# Side-chain chemistry at a PadR regulator surface

How can a helical minibinder cover nonpolar side chains while also satisfying exposed backbone and nearby charges? That is the problem posed by this largely helical site on a PadR family transcriptional regulator from Bacillota.

Target sequence: MSEVYLEKSYWVGLIKMSLSRLFILRVLYEEPLHGYEISKRIDVITKGCCAPTEGALYPVLHEFAEGGYLNCQTQVVDGRQRKVYSITKKGEEAYRVAIEAWEETAKALLKAKKSL

Starting binder: PTIKEKSEELIAELEELIEELKGEPFFAMLLKEQLKQAKYYRDYGDDDDPEMVKAFKSLYAEANEVIDMGRRMLAELRRNQ

Folding the sequences together gives this model.
Amino acid sequence: MSEVYLEKSYWVGLIKMSLSRLFILRVLYEEPLHGYEISKRIDVITKGCCAPTEGALYPVLHEFAEGGYLNCQTQVVDGRQRKVYSITKKGEEAYRVAIEAWEETAKALLKAKKSL
Amino acid sequence: PTIKEKSEELIAELEELIEELKGEPFFAMLLKEQLKQAKYYRDYGDDDDPEMVKAFKSLYAEANEVIDMGRRMLAELRRNQ
Repeated sequence: MSEVYLEKSYWVGLIKMSLSRLFILRVLYEEPLHGYEISKRIDVITKGCCAPTEGALYPVLHEFAEGGYLNCQTQVVDGRQRKVYSITKKGEEAYRVAIEAWEETAKALLKAKKSL
Repeated sequence: PTIKEKSEELIAELEELIEELKGEPFFAMLLKEQLKQAKYYRDYGDDDDPEMVKAFKSLYAEANEVIDMGRRMLAELRRNQ
């Protein structure tokens, strides 16, 4: 039953599940973005660690919009309709709570790495 | 096959694995996230939208990787009975 713990993909999946929502809020905290740009921006700021796949991104954006954490507006860009996402006040509050919750974990992880 | 049809296939496999792997709560959380994603594409997938088709292909690949991990775990569980 422990063989899955030797697979990097298991750990990466857990990291993405737990952190992608925080980083979606993070990049939208800075500026409104088109949906297709959100994963790219997360990939850049996390240096390849935590960007959701395109397939995982849109269900989360939908969930956040339905919950009132994001606004979604349609714009016409170069003759195409594209959705632009922006963070709401509720989304900013969620982002601050998420950062607070992860701060202690980040400190603990850095300490654990030093003992390797 | 349509996005809806492939999503329904994924949902069936994921629900089976979630039930069989109740004793692995962290892996079950990963399966449940994939299940939520598959249900989104079942309900909102649009075969005529190229962006949606591209996004679904990445979900399909990722979901099948997680399903494969789940089936290997289940096989190990059954050998220990």

All structures and binding effects described here are computed, not measured. Substitutions are in the binder, and each variant is built on and compared with the running best, initially the starting binder.

## 1. Gln37Phe

Problem: Gln37, in binder helix 2, lies against target Ala56 and Pro59. What does Gln37Phe do?

Solution: Predicted affinity increases, and this becomes the running best. Phe37 keeps both contacts and adds target Val60, so a hydrophobic ring probably suits this nonpolar patch better than an amide.

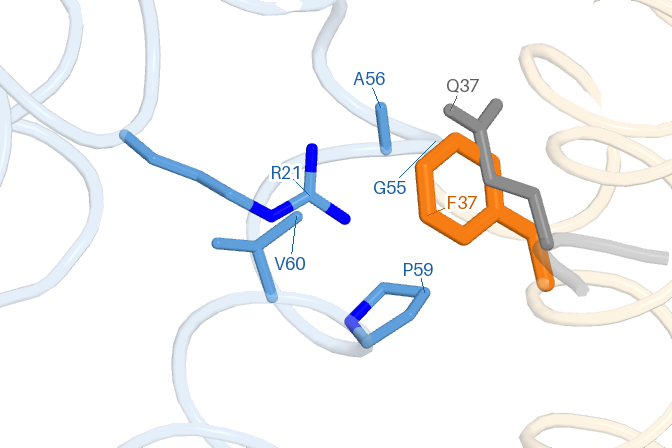
Gln37Phe, with the old side chain gray, the new one orange, and target residues including Ala56, Pro59 and Val60 blue. Throughout, dashed lines are the polar contacts of just the one model drawn; the description keeps to bonds found in a majority of the models.

## 2. Tyr44Gln

Problem: Tyr44, in helix 2, rests on target His62. How does Tyr44Gln fare?

Solution: It is predicted to be tolerated, but is not kept. Gln44 makes no lasting target contact, suggesting that the ring contributes little.

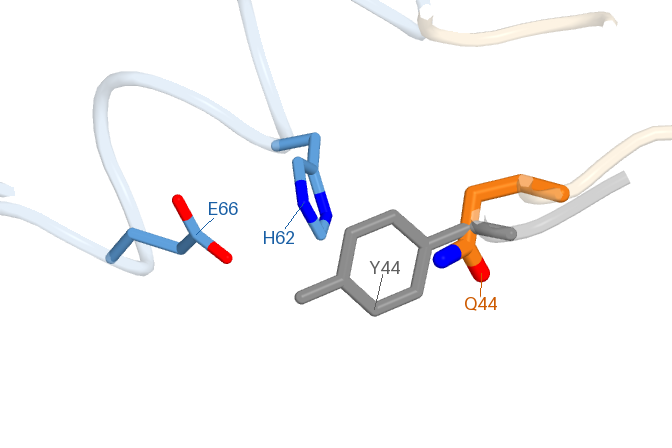
Tyr44Gln with target His62 and Glu66.

## 3. Phe37His + Leu59Pro

Problem: Phe37 covers target Ala56, Pro59 and Val60; binder Leu59, in helix 3, meets target Gly55. What follows from Phe37His + Leu59Pro?

Solution: The pair is expected to hurt. His37 retains only target Pro59. The new proline still meets Gly55, but nearby hydrogen bonds rearrange. Reduced nonpolar coverage and helix strain may both contribute.

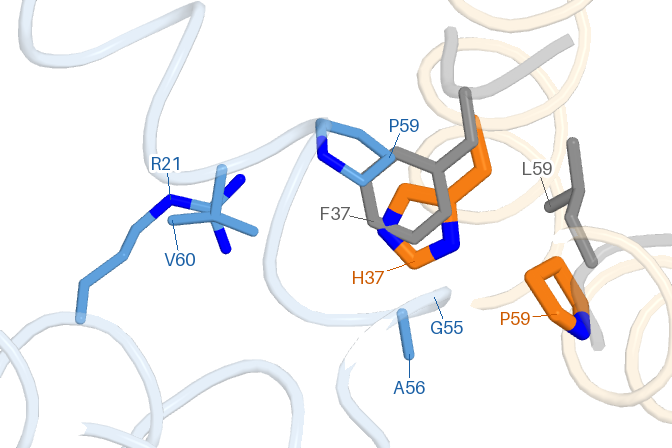
Phe37His + Leu59Pro with target Gly55, Ala56, Pro59 and Val60.

## 4. Leu30Tyr + Tyr44Gln

Problem: Leu30, in helix 2, touches target Leu14, and Tyr44 touches target His62. Does Leu30Tyr + Tyr44Gln matter?

Solution: Predicted affinity is about unchanged, and the running best stands. Tyr30 grazes target Gly13 and Met17, Gln44 grazes His62, and binder Met29 leaves Met17. The contacts do not explain why this costs so little.

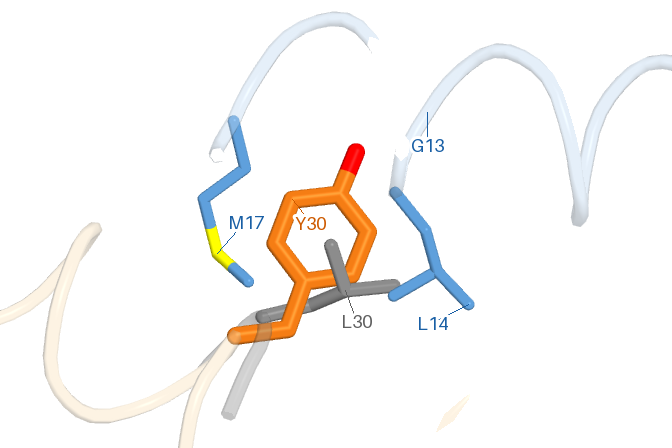
Leu30Tyr with target Gly13, Leu14 and Met17.

## 5. Ser58Met + Leu59Ser

Problem: In helix 3, Ser58 touches target Glu54 and hydrogen-bonds to the backbone of target Gly55, which Leu59 also contacts. What does Ser58Met + Leu59Ser do?

Solution: The pair is predicted to be advantageous and is carried forward. Met58 only brushes Glu54 and Gly55, while Ser59 stays against Gly55. A new salt bridge from binder Glu51 to target Arg82 may contribute, but neither substitution can be credited alone.

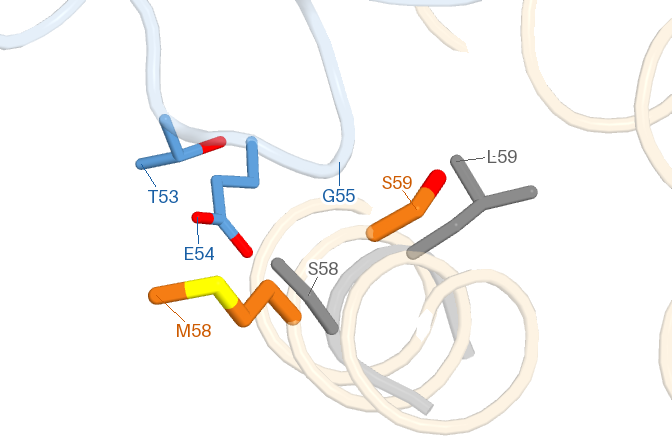
Ser58Met + Leu59Ser with target Thr53, Glu54 and Gly55.

## 6. Arg72Tyr

Problem: Arg72, in helix 3, forms a salt bridge with target Glu7. How does Arg72Tyr compare?

Solution: Predicted affinity decreases. Tyr72 scarcely reaches target Met1 and Ser2, and some contacts elsewhere disappear. Losing the charge pair is the likely cost.

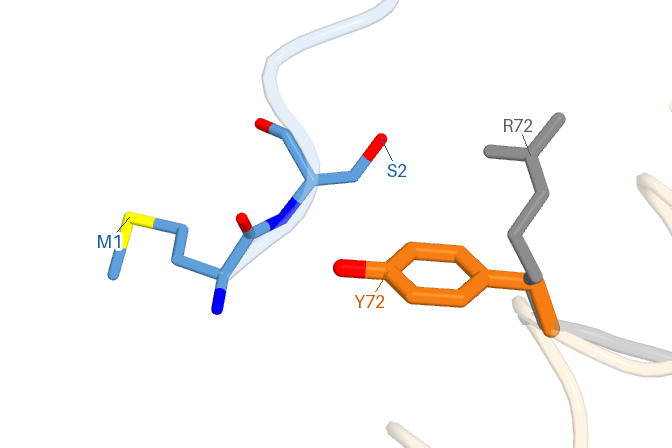
Arg72Tyr with target Met1 and Ser2, the old binder overlaid on the new pose.

## 7. Phe27Leu + Tyr40Met

Problem: In helix 2, Phe27 meets target Tyr10, and Tyr40 spans target Tyr58, Pro59 and His62. What happens with Phe27Leu + Tyr40Met?

Solution: Predicted affinity decreases sharply. Met40 keeps the same partners, but Leu27 has no stable contact. The binder shifts, loosening its Leu30 packing and breaking its Tyr41 hydrogen bond. Either ring may have helped seat it.

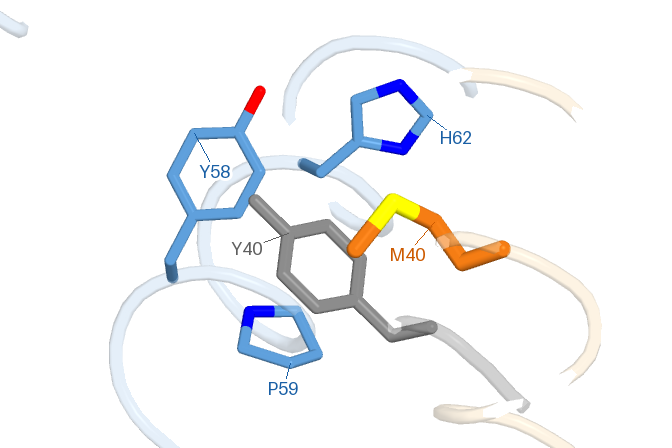
Tyr40Met with target Tyr58, Pro59 and His62.

## 8. Phe37His + Ser59Asn

Problem: Phe37 covers target Ala56, Pro59 and Val60, and Ser59 meets target Gly55. What about Phe37His + Ser59Asn?

Solution: This variant is predicted to be damaging. Asn59 preserves the Gly55 contact, whereas His37 misses Val60, making the smaller, more polar ring the likelier cause.

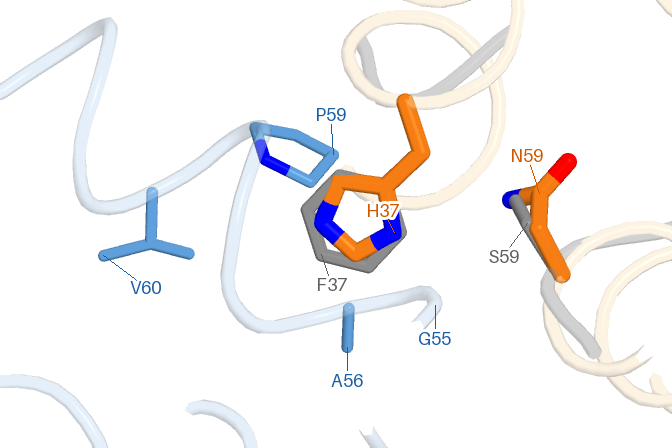
Phe37His + Ser59Asn with target Gly55, Ala56, Pro59 and Val60.

## 9. Tyr44His + Ala55Tyr

Problem: Tyr44 touches target His62; Ala55, in helix 3, touches target Glu54 and Tyr58. How does Tyr44His + Ala55Tyr fare?

Solution: The pair is expected to make little difference and is not kept. Both positions retain their partners, so the added bulk at 55 apparently fits without adding much.

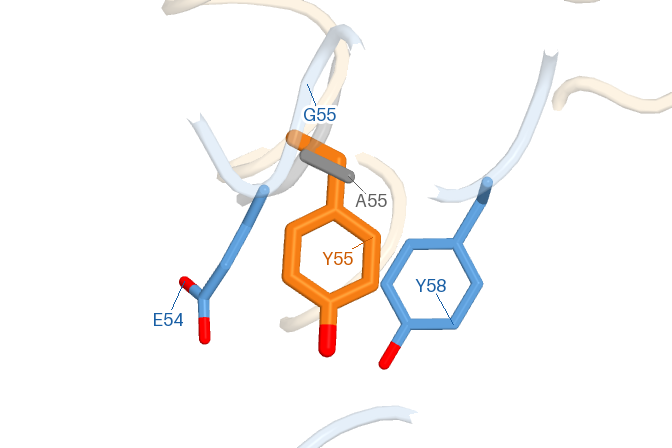
Ala55Tyr with target Glu54, Gly55 and Tyr58.

## 10. Phe37Leu + Tyr41Phe

Problem: Phe37 covers the nonpolar patch. Its helix 2 neighbor Tyr41 contacts target Gly55 and Pro59 and hydrogen-bonds to the Gly55 backbone. What does Phe37Leu + Tyr41Phe do?

Solution: It is expected to hurt badly. No reliable bound arrangement emerges, so new contacts cannot be assigned. Removing a ring and a hydroxyl together may undermine a central anchor.

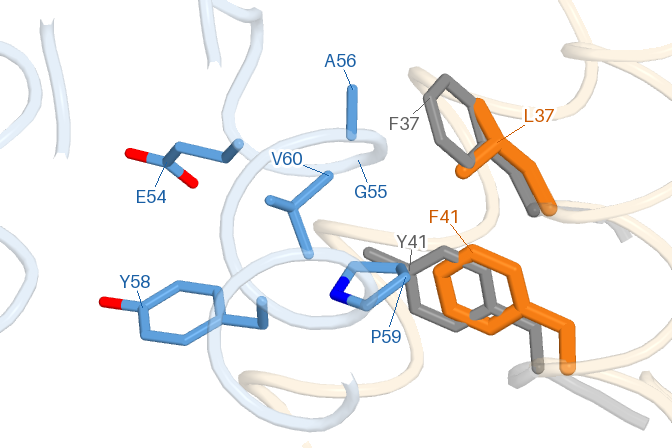
Phe37Leu + Tyr41Phe with target Gly55, Ala56, Pro59 and Val60.

## 11. Glu62Tyr

Problem: Glu62, in helix 3, hydrogen-bonds to target Thr53. What follows from Glu62Tyr?

Solution: Predicted affinity decreases. Tyr62 merely skims target Ser9 and Gly13, probably too little to repay the lost hydrogen bond.

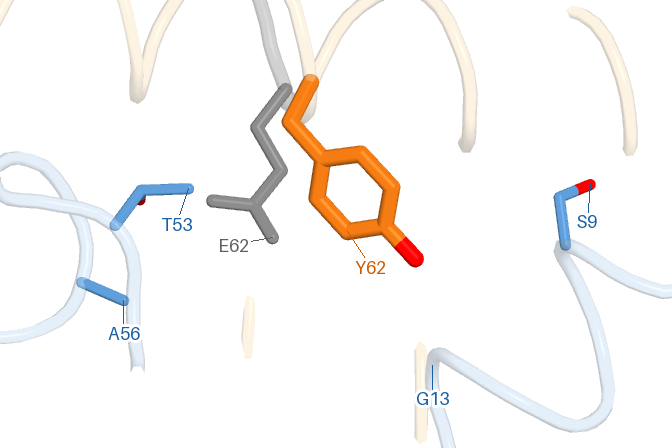
Glu62Tyr with target Ser9, Gly13 and Thr53.

## 12. Tyr41Phe + Tyr44Asn

Problem: Tyr41 hydrogen-bonds to the target's Gly55 backbone, and Tyr44 rests on target His62. How does Tyr41Phe + Tyr44Asn compare?

Solution: The pair is predicted to be damaging. Phe41 still contacts target Gly55 and Pro59 but lacks the hydrogen bond; Asn44 grazes His62. Since variant 2 tolerates losing the ring at 44, the missing hydroxyl at 41 is the stronger suspect.

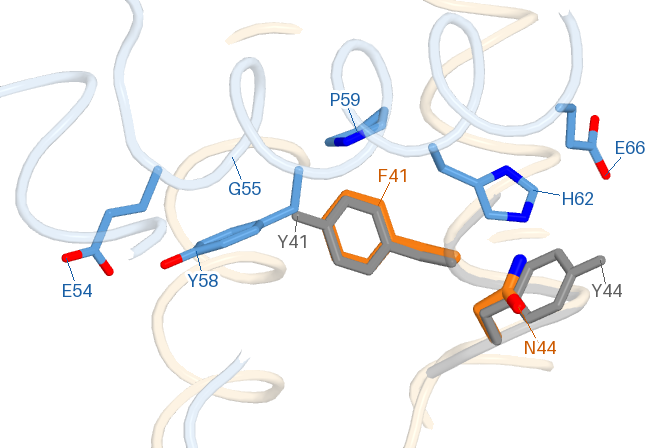
Tyr41Phe + Tyr44Asn with target Gly55, Pro59 and His62.

## 13. Glu33Phe + Phe37Asp

Problem: Glu33, in helix 2, touches target Met17 and forms a salt bridge with target Arg21; Phe37 covers the nonpolar patch. What happens with Glu33Phe + Phe37Asp?

Solution: Predicted affinity decreases steeply. Phe33 keeps Met17 but loses the salt bridge, and Asp37 touches only target Pro59. Breaking a charge pair and placing charge on nonpolar surface are both plausible costs.

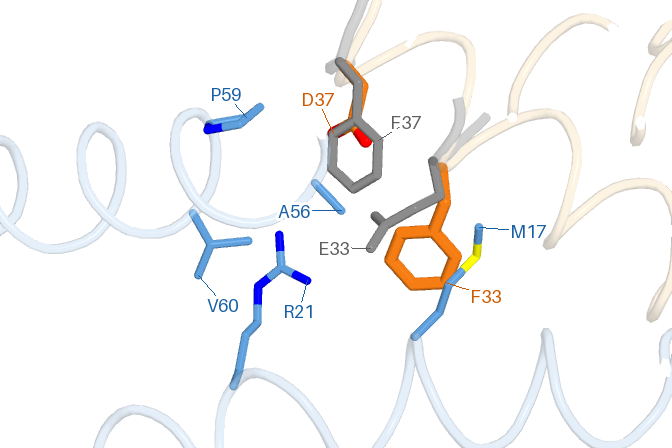
Glu33Phe + Phe37Asp with target Met17, Arg21 and Pro59.

## 14. Leu30Pro + Ala55Lys

Problem: Leu30 sits against target Tyr10, Gly13 and Leu14, and Ala55 against target Glu54 and Tyr58. What about Leu30Pro + Ala55Lys?

Solution: It is predicted to be severely damaging, and the binder cannot be placed with confidence. Proline may disrupt helix 2, although a cost from lysine cannot be excluded.

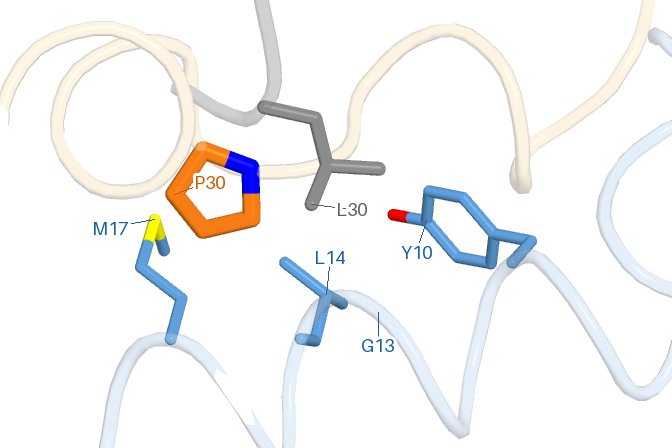
Leu30Pro, overlaid on the earlier design's pose, with target Tyr10, Gly13 and Leu14.

## 15. Phe37His + Met58Ser

Problem: Phe37 covers target Ala56, Pro59 and Val60, while Met58 brushes target Glu54 and Gly55. What does Phe37His + Met58Ser do?

Solution: It is expected to hurt. Ser58 makes only glancing contacts, and the bridge from binder Glu51 to target Arg82 disappears. His37 again misses Val60, a plausible shared cause, though histidine is never tested alone.

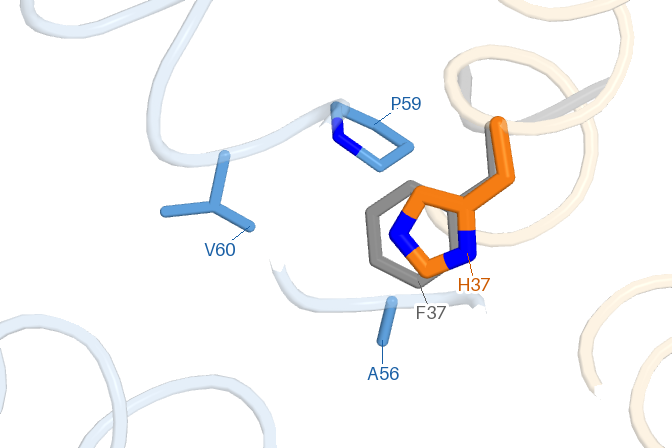
Phe37His with target Ala56, Pro59 and Val60.

## 16. Phe26Gly + Phe27Met

Problem: Early in helix 2, Phe26 grazes target Tyr10 and Leu14, and Phe27 rests on Tyr10. How does Phe26Gly + Phe27Met fare?

Solution: Predicted affinity increases greatly, giving a new running best. Both new residues touch the target only lightly, while binder Met69 gains target Ser9. Less bulk may let the helices settle, but the contacts do not explain so large a gain.

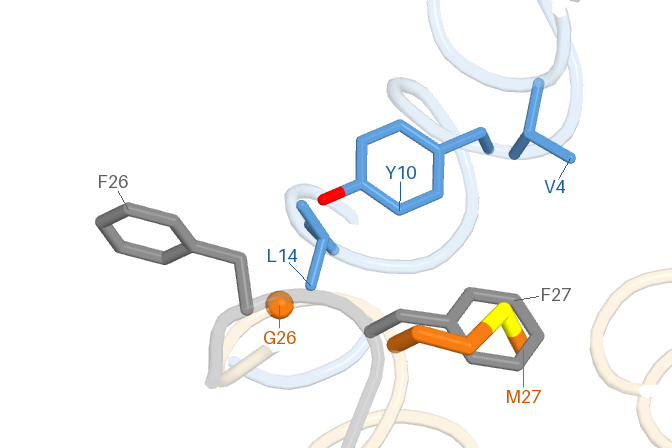
Phe26Gly + Phe27Met with target Val4, Tyr10 and Leu14.

## 17. Met27Trp + Ala55Asn

Problem: Met27 brushes target Tyr10, and Ala55 touches target Glu54. What follows from Met27Trp + Ala55Asn?

Solution: The pair is predicted to be strongly damaging. Trp27 contacts target Val4 and Tyr10, and Asn55 contacts target Glu54 and Tyr58. However, binder Met69 loses target Val4 and Ser9, and binder Tyr41 loses its packing against target Gly55. Tryptophan may crowd out Met69, though its effect is not isolated.

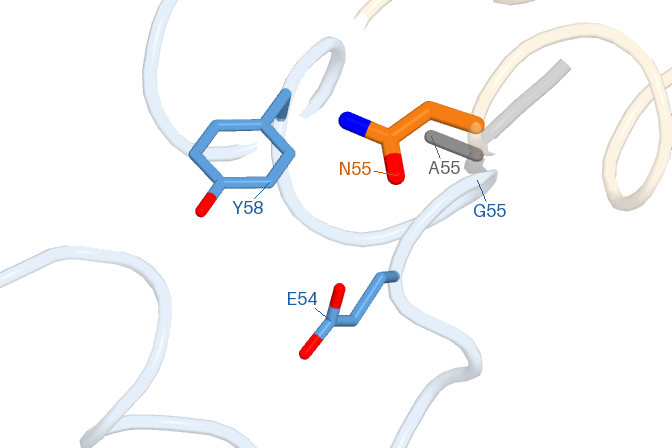
Ala55Asn with target Glu54, Gly55 and Tyr58.

## What this target wants

The overall best is variant 16, carrying Phe26Gly + Phe27Met + Gln37Phe + Ser58Met + Leu59Ser. Its modelled interface is confident, and its predicted affinity is far above that of the start.

Final binder: PTIKEKSEELIAELEELIEELKGEPGMAMLLKEQLKFAKYYRDYGDDDDPEMVKAFKMSYAEANEVIDMGRRMLAELRRNQ

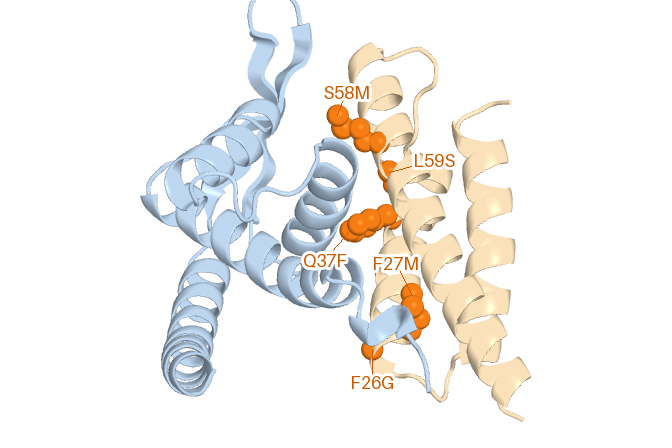
The final complex, with the target pale blue, the binder pale orange, and side chains that differ from the start as orange spheres.

On binder helix 2, the predictions favor a hydrophobic ring at 37, covering target Ala56, Pro59 and Val60, and tyrosine at 41, whose hydroxyl reaches the target backbone. Binder Leu30, Glu33 and Tyr40 extend this face, although none is tested alone. On helix 3, they favor Glu62 to hydrogen-bond with target Thr53 and Arg72 to pair with target Glu7.

Binder Gly26 with Met27, and Met58 with Ser59, are favored as pairs, while position 44 appears permissive. The predictions argue against polar or charged side chains at 37, proline within the contacting helices, and trading a matched polar contact for a ring that only grazes the target.